# Reading an antibody interface with a RelE/ParE family toxin

The target is a bacterial RelE/ParE family toxin from a type II toxin-antitoxin system: MIAIAKQEIFSRNLNVAKKYPVNLTQQAQKDLEQIFDYIAGDSVNNATNFILQLEKKVYALEDFPDRNPLIPENEFFGTDYRHLIYKKYRVVYRIAEKNVFVLRIFHGAKLLNL

The starting binder is an antibody Fv: VH: QVQLQESGPGLVKPSETLSLTCTVSGFSISNYNWHWVRQAPGKGLEWLGVIGANGSTDYNTPFTSRLTISVDTSKNQFSLKLSSVTAADTAVYYCAREFLLALLHWGQGTLVTVSS VL: EIVLTQSPDFQSVTPKEKVTITCRASQSVGENLHWYQQKPDQSPKLLIKHVSMSQSGIPSRFSGSGSGTDFTLTINSLEAEDAATYYCQQSNSYPWTFGQGTKLEIK

This is the structural model for those sequences.
Amino acid sequence: MIAIAKQEIFSRNLNVAKKYPVNLTQQAQKDLEQIFDYIAGDSVNNATNFILQLEKKVYALEDFPDRNPLIPENEFFGTDYRHLIYKKYRVVYRIAEKNVFVLRIFHGAKLLNL
Amino acid sequence: QVQLQESGPGLVKPSETLSLTCTVSGFSISNYNWHWVRQAPGKGLEWLGVIGANGSTDYNTPFTSRLTISVDTSKNQFSLKLSSVTAADTAVYYCAREFLLALLHWGQGTLVTVSS
Amino acid sequence: EIVLTQSPDFQSVTPKEKVTITCRASQSVGENLHWYQQKPDQSPKLLIKHVSMSQSGIPSRFSGSGSGTDFTLTINSLEAEDAATYYCQQSNSYPWTFGQGTKLEIK
């Protein structure tokens, strides 16, 4: 009886997909548009393809968003932000109340400005 | 702030040419693809065509012989000309900005009536 | 040409209920499927791009799902302001096409 109940609970937990809605702040959306505009000056097609791939990585944060590393700037700001990196761009985000909030998206050579 | 505004005559006679201009503010027209979409009264949305940043165009099949989309970069405008119109071309005409293969910004639309 | 068929054409809905609108493509559009909302006498508004990517400022009760040829727009807990016509649209290939629309009314 107890073994059956434990196995059923364990099986249910394994089958539940944990999805975190991904929300881009207004500033993160502006960041994406600025990156697009920079690349589009050379090629609109390349800008579109790059931003679509970047967005795919961003929205993939709905799965296991806590697997990415904490940012080093947290020690100075007292925060718990994380980042993922795509093609030298940093996507800085936080996890709160089962949501992902994307705060900034910028080239890794730039300083984080919150 | 981004704004698209359609302008042109609201009434066009049958067999004549419908001509509209979309004035763009807040974005350089040279960095994006620009679309025309129309909607007949009480009907759904119908894609007409696109002009790319480089001036290349693609038109919906029924319109390939009648439709011309052009751009004037010095005025930050793009335009639509639809020749040989009939009552079936009566619609609200929208201009729109493409971003990431979707139509993100739309003008408010302008009604064009084709009538004698 | 890729035909998008929406279902239902029309639905009268009680507030707070869940609404599901489907869009079926005549051939695969990959993830190049987008949803628009159009209220009376207004321009269409992009709600969701690339199947499930909600635009900034869109209420969280709107979500999208699907792949390939079968796509769904879901409104969890409908509000009165959601009374509108909804369109799916594909940008996988030219000519770009819209579904015929789904009109939602409030009971």
């Amino acid at each position: 009886m107890i073994a059956i109940a434990k196995q059923e609970i364990f099986s249910r937990n394994l089958n539940v997909a944990k999805k975190y809605p991904v929300n881009l702040t207004q500033q993160a959306q502006k960041d994406l548009e600025q990156i697009f505009d920079y690349i589009a000056g050379d090629s609109v097609n390349n800008a579109t393809n790059f931003i679509l791939q970047l967005e795919k990585k961003v929205y993939a944060l709905e799965d296991f968003p806590d697997r990415n590393p904490l940012i080093p700037e947290n020690e100075f700001f007292g925060t718990d932000y994380r980042h993922l990196i795509y093609k030298k761009y940093r996507v800085v985000y936080r996890i709160a109340e089962k949501n992902v909030f994307v705060l900034r998206i910028f080239h890794g050579a730039k300083l984080l400005n919150l | 702030q981004v704004q698209l505004q359609e302008s042109g005559p609201g009434l066009v006679k049958p067999s004549e040419t419908l001509s509209l201009t979309c004035t763009v503010s807040g974005f350089s027209i040279s960095n994006y693809n620009w679309h025309w979409v129309r909607q007949a009264p009480g009907k759904g949305l119908e894609w007409l065509g696109v002009i790319g940043a480089n001036g290349s165009t693609d038109y919906n099949t029924p319109f390939t012989s009648r439709l011309t989309i052009s751009v004037d970069t010095s005025k930050n405008q793009f335009s639509l000309k639809l020749s040989s119109v009939t009552a079936a071309d009566t619609a609200v005409y929208y201009c729109a900005r493409e971003f990431l293969l979707a139509l993100l910004h739309w003008g408010q639309g302008t009604l064009v009536t084709v009538s004698s | 040409e890729i035909v998008l068929t929406q279902s239902p054409d029309f639905q009268s809905v009680t507030p707070k209920e869940k609404v599901t609108i489907t869009c079926r493509a005549s051939q695969s559009v990959g993830e190049n499927l987008h949803w628009y909302q159009q209220k009376p006498d207004q321009s269409p508004k992009l709600l969701i791009k690339h199947v499930s990517m909600s635009q900034s400022g869109i209420p969280s009760r709107f979500s999208g799902s699907g792949s390939g040829t079968d796509f769904t727009l879901t409104i969890n807990s409908l509000e009165a302001e959601d009374a509108a016509t909804y369109y799916c649209q594909q940008s996988n290939s030219y000519p770009w096409t819209f579904g015929q629309g789904t009109k939602l009314e409030i009971k």

The site is mostly helical. The heavy chain covers target F36, I51 and L52, beside acidic E33 and D37, while the light chain meets target L52, E55, K56 and Y59. Numbering runs sequentially along each chain.

Every structure and effect on binding here comes from computation, not experiment. Each mutant is compared with the parent sequence, the best design so far, and its replacements are kept only if it does better.

## Heavy-chain F99E / light-chain S54A

Heavy-chain F99 rests against target E33 and F36, and light-chain S54 grazes target Y59. Do these replacements favour or disfavour binding?

Prediction: They strongly disfavour it. No reliable complex emerges, perhaps because glutamate replaces a ring with negative charge beside target E33.

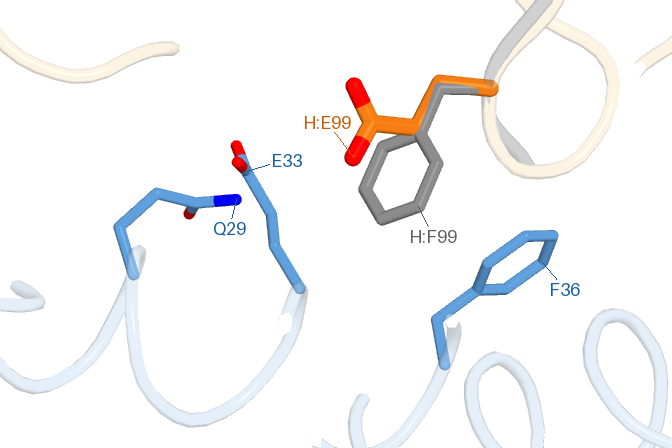
Heavy-chain F99E is overlaid on the parent's pose near target Q29, E33 and F36, with the old side chain gray, the new one orange and target residues blue. These views use one predicted model apiece and draw its polar contacts as dashes; the description keeps to bonds found in a majority of the models.

## Heavy-chain N33Y/F99T

Heavy-chain N33 has no steady target contact, whereas F99 meets target E33 and F36. How does this mutant compare with the parent sequence?

Prediction: It probably underperforms by far. Its placement is uncertain, and threonine may be too small to cover target F36.

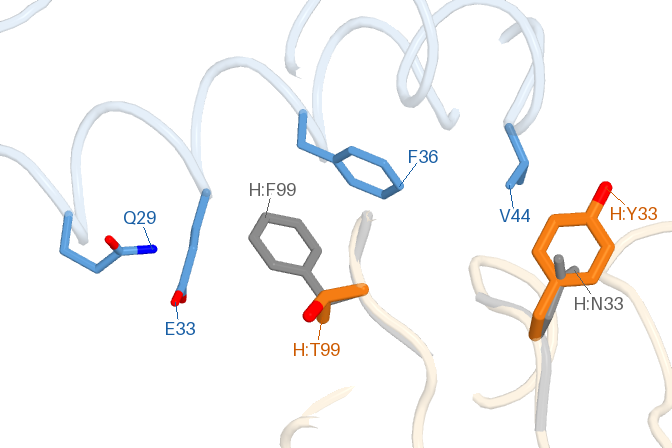
Heavy-chain N33Y/F99T is overlaid on the parent's pose near target Q29, E33, F36 and V44.

## Heavy-chain Y32N/F99Q

Both original rings touch target F36, and heavy-chain Y32 hydrogen-bonds to target D37. Does replacing them with amides reduce the binder's hold?

Prediction: Yes, greatly. No dependable pose is found, plausibly because polar amides cannot supply the lost aromatic packing.

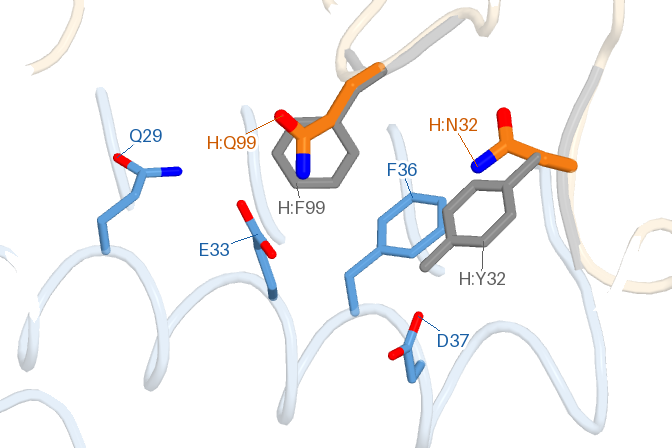
Heavy-chain Y32N/F99Q is overlaid on the parent's pose near target Q29, E33, F36 and D37.

## Heavy-chain N31W/F99Y

Heavy-chain N31 lies against target A40, and heavy-chain F99 against target E33 and F36. Would larger side chains strengthen binding?

Prediction: No, it would weaken sharply. The complex is unresolved, but either the bulky tryptophan or the added hydroxyl could crowd the interface.

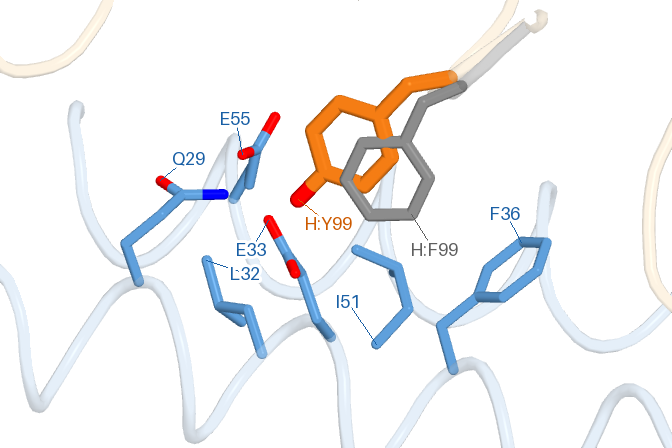
Heavy-chain F99Y is overlaid on the parent's pose near target residues including E33, F36 and I51.

## Heavy-chain F27Y/N33V

In CDR-H1, F27 only brushes target E33, and heavy-chain N33 makes no lasting contact. Are these replacements enhancing, neutral or detrimental for affinity?

Prediction: Severely detrimental, with no trustworthy pose. The sparse contacts do not explain the loss.

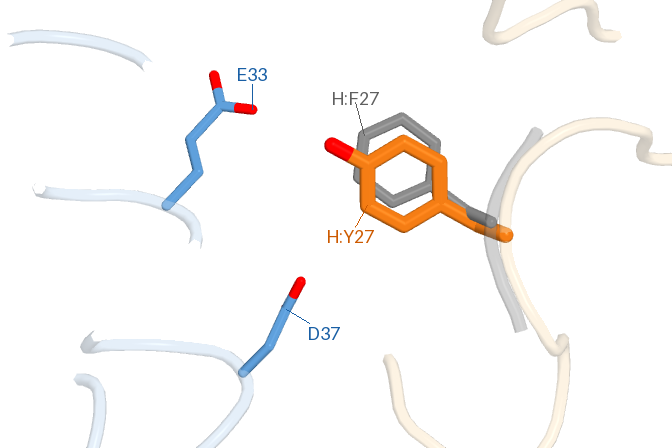
Heavy-chain F27Y is overlaid on the parent's pose near target E33 and D37.

## Heavy-chain F99G/L100F

These CDR-H3 neighbours share target F36, and heavy-chain L100 also reaches target I51 and L52. Does moving the ring one position along favour binding?

Prediction: It disfavours binding. The pose is uncertain, but the relocated ring apparently cannot stand in for the original, and glycine may loosen the loop.

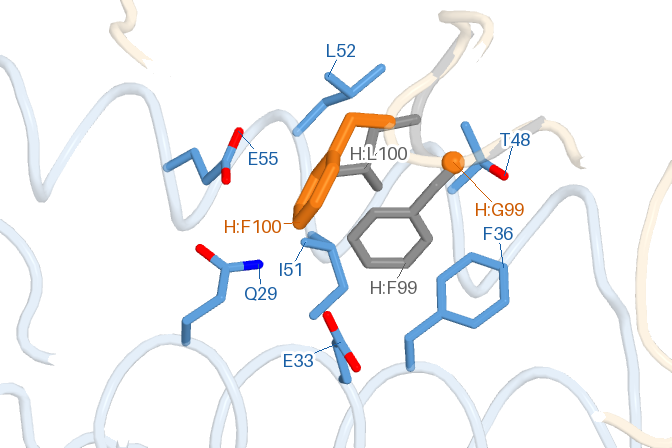
Heavy-chain F99G/L100F is overlaid on the parent's pose near target residues including F36, I51 and L52.

## Heavy-chain F99L/L100D

The same two residues cover the hydrophobic patch of target F36, I51 and L52. How do leucine and aspartate compare?

Prediction: They probably perform far worse, and no pose is convincing. Burying aspartate's charge on this patch is likely costly.

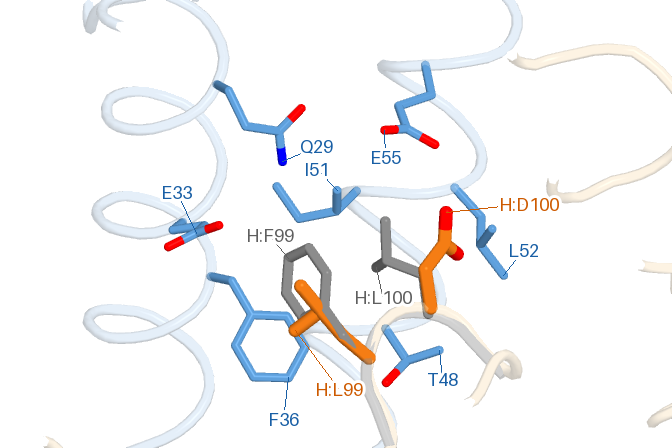
Heavy-chain F99L/L100D is overlaid on the parent's pose near target residues including F36, I51 and L52.

## Heavy-chain F99V / light-chain S54D

Heavy-chain F99 contacts target E33 and F36, while light-chain S54 skims target Y59. Do these replacements loosen the hold?

Prediction: Yes, by a wide margin. The binder has no clear placement, and valine, although hydrophobic, may lack the ring's reach.

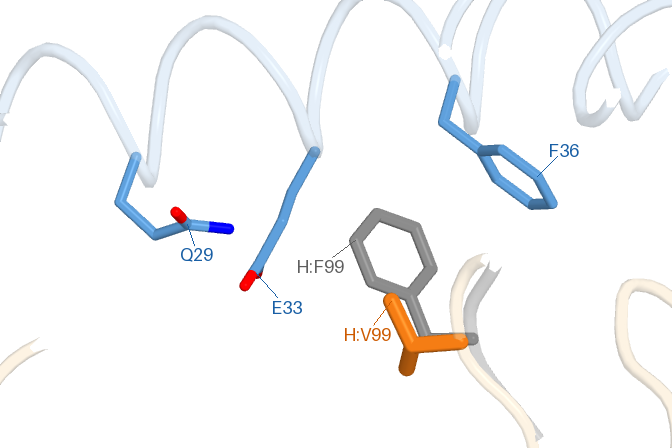
Heavy-chain F99V is overlaid on the parent's pose near target Q29, E33 and F36.

## Heavy-chain L101W / light-chain M53F

Heavy-chain L101 grazes target T48 and L52, and light-chain M53 lies across target E55, K56 and Y59. Would aromatic replacements strengthen binding?

Prediction: No, it would weaken. The pose is unreliable, possibly because rigid rings fit less readily than leucine and flexible methionine.

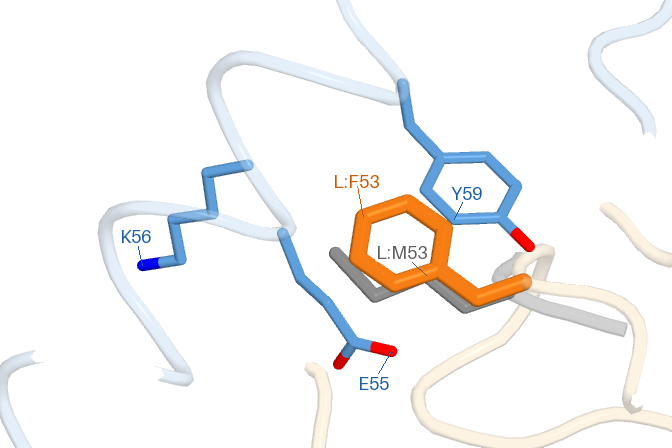
Light-chain M53F is shown with target E55, K56 and Y59.

## Heavy-chain L104S / light-chain S54L

Heavy-chain L104 in CDR-H3 has no steady target contact, and light-chain S54 in CDR-L2 just reaches target Y59. How would you classify the effect on affinity?

Prediction: Strongly enhancing, so both replacements enter the parent sequence. Light-chain L54 hydrogen-bonds through its backbone to target Y59, while heavy-chain S104 stays out of steady contact. Heavy-chain F27 and N31 gain packing against target D37 and V44 respectively, and heavy-chain L100 loses target F36.

A backbone bond needs no particular side chain, so the benefit may come from how the loops settle. Neither replacement can be credited alone.

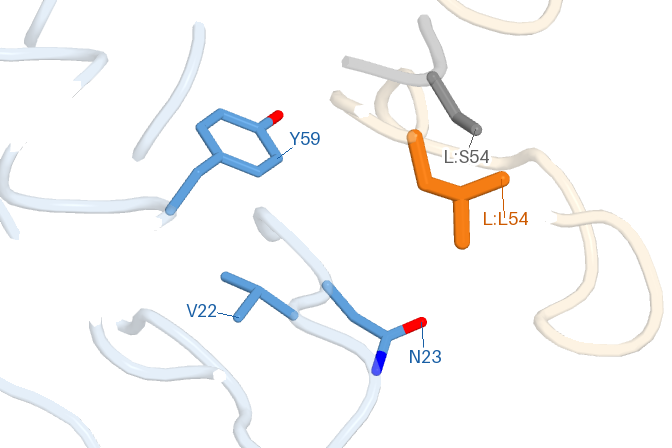
Light-chain S54L is shown with target V22, N23 and Y59.

## Heavy-chain S30K/G52K

Neither S30 in CDR-H1 nor G52 in CDR-H2 steadily touches the target. Do lysines here favour or disfavour binding?

Prediction: They favour it, and both are carried forward. Neither makes a steady contact, and heavy-chain F27 loses its packing against target D37, so contacts do not explain the gain. Longer-range attraction to the target's acidic residues is one possibility.

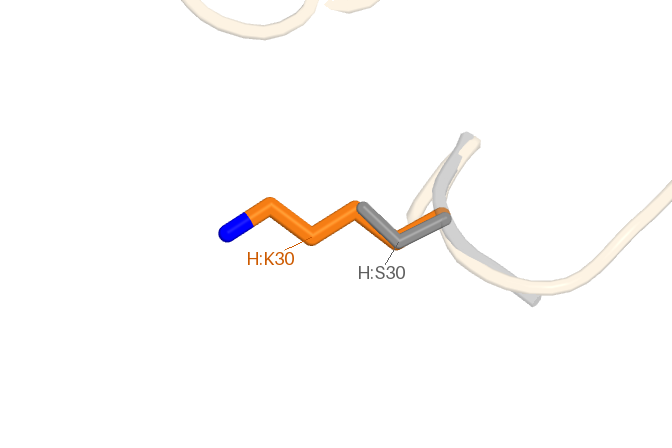
Heavy-chain S30K is shown with no target residue close enough to draw.

## Heavy-chain Y32F/F99L

Heavy-chain Y32 hydrogen-bonds to target D37 and, like heavy-chain F99, leans on target F36. How do these replacements compare with the parent sequence?

Prediction: They probably fall far short, leaving no credible pose. The missing hydroxyl, the missing ring or both could be responsible.

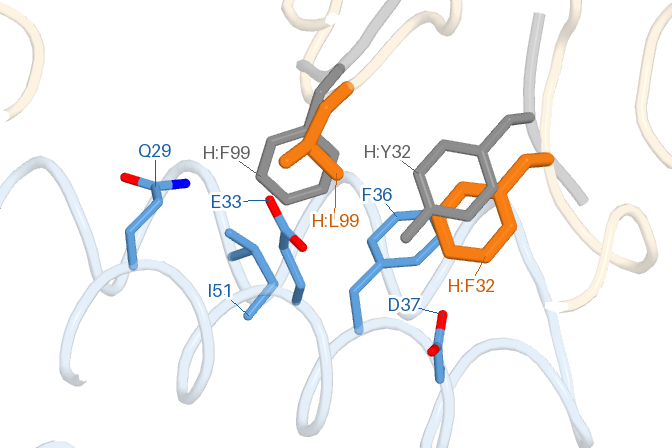
Heavy-chain Y32F/F99L is shown with target Q29, E33, F36, D37 and I51.

## Heavy-chain L100V / light-chain Y94A

Heavy-chain L100 now touches target T48, I51, L52 and E55, while light-chain Y94 in CDR-L3 has no steady contact. Does trimming both reduce the hold?

Prediction: No, the hold becomes firmer, and both replacements are kept. Heavy-chain V100 retains target I51 and L52. Heavy-chain Y32 and F99 gain packing against target D37 and I51 respectively, while heavy-chain N31 loses target V44. Valine may let the neighbouring ring settle closer, though the light-chain replacement could also contribute.

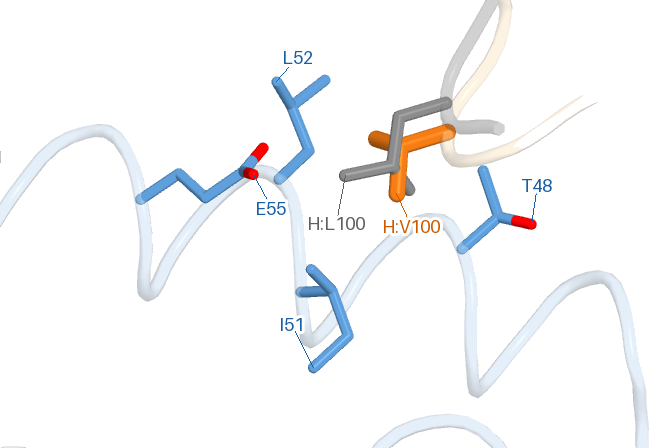
Heavy-chain L100V is shown with target T48, I51, L52 and E55.

## Heavy-chain F27A / light-chain K49F

Heavy-chain F27 brushes target D37, and light-chain framework residue K49 forms a salt bridge with target E55. Would this mutant bind more strongly?

Prediction: No, binding would weaken. Light-chain F49 lies against target E55 and Y59, and heavy-chain A27 has no steady contact. The new packing may not repay the lost charge pair.

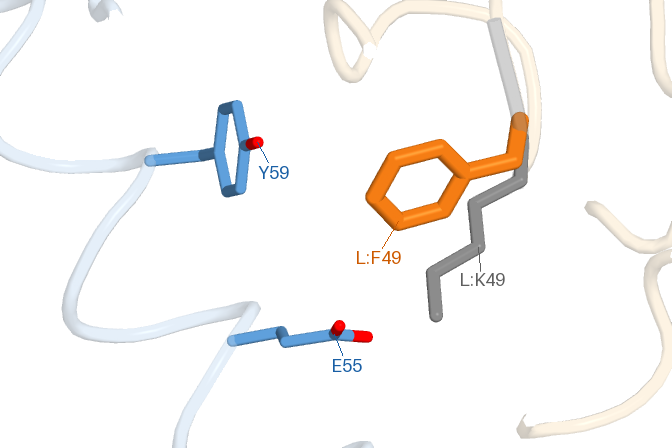
Light-chain K49F is shown with target E55 and Y59.

## Heavy-chain F99N / light-chain S56H

Heavy-chain F99 covers target E33, F36 and I51. Light-chain S56 touches target L24 and Q29, hydrogen-bonding to the former's backbone. Are the replacements enhancing, neutral or detrimental?

Prediction: Highly detrimental, and the pose shifts. Heavy-chain N99 keeps only target F36. Light-chain H56 touches target Q26 and K30, hydrogen-bonding to Q26 and, through its own backbone, to target Q29.

CDR-H1 contacts rearrange around target D37, A40 and G41, and heavy-chain R97 loses its salt bridge to target E33. The new contacts seemingly cannot offset a poorer CDR-H3 fit.

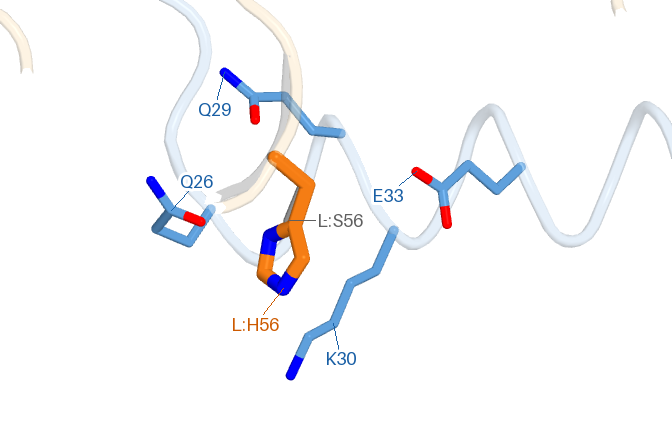
Light-chain S56H is shown near target Q26, Q29, K30 and E33, with the parent overlaid on the new pose.

## Heavy-chain R97Y/F99N

Heavy-chain R97 pairs with target E33, and heavy-chain F99 rests on target E33, F36 and I51. Does replacing both favour binding?

Prediction: It strongly disfavours binding. No reliable complex appears, plausibly because a charge pair and hydrophobic cover disappear together.

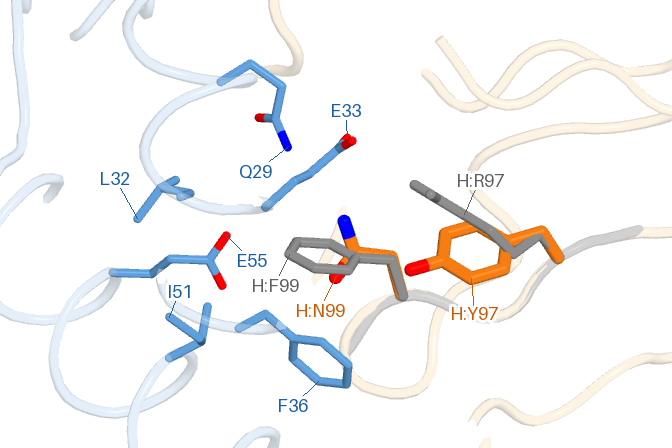
Heavy-chain R97Y/F99N is overlaid on the parent's pose near target residues including E33, F36 and I51.

## What this target wants from a binder

The best design carries heavy-chain S30K/G52K/L100V/L104S and light-chain S54L/Y94A, and is predicted to bind far better than the start.

Its sequence is: VH: QVQLQESGPGLVKPSETLSLTCTVSGFSIKNYNWHWVRQAPGKGLEWLGVIKANGSTDYNTPFTSRLTISVDTSKNQFSLKLSSVTAADTAVYYCAREFVLALSHWGQGTLVTVSS VL: EIVLTQSPDFQSVTPKEKVTITCRASQSVGENLHWYQQKPDQSPKLLIKHVSMLQSGIPSRFSGSGSGTDFTLTINSLEAEDAATYYCQQSNSAPWTFGQGTKLEIK

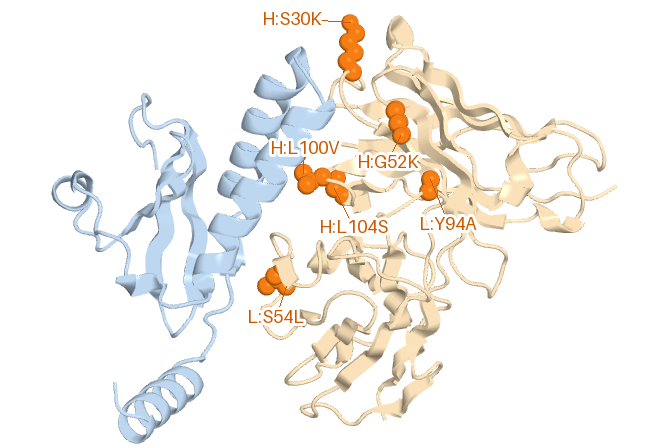
The final complex shows the target in pale blue, the binder in pale orange and side chains that differ from the start as orange spheres.

The predictions favour a hydrophobic centre over target F36, I51 and L52, built from aromatic heavy-chain Y32 and F99 and compact V100. Light-chain H50 and flexible M53 extend the packing across target L52 and Y59.

Around it, they favour complementary charges: heavy-chain R97 with target E33, light-chain K49 with target E55, and light-chain E31 with target K56. Hydrogen bonds join heavy-chain Y32 to target D37, the light-chain L54 backbone to target Y59, and light-chain S56 to the target L24 backbone.

The predictions argue against replacing heavy-chain F99, putting charge on the hydrophobic patch, trading salt bridges for rings, or enlarging heavy-chain L101 and light-chain M53 together. Because replacements always come in pairs, each single-position lesson is an inference. The best supported is to keep heavy-chain F99, since every mutant without it is predicted to bind worse.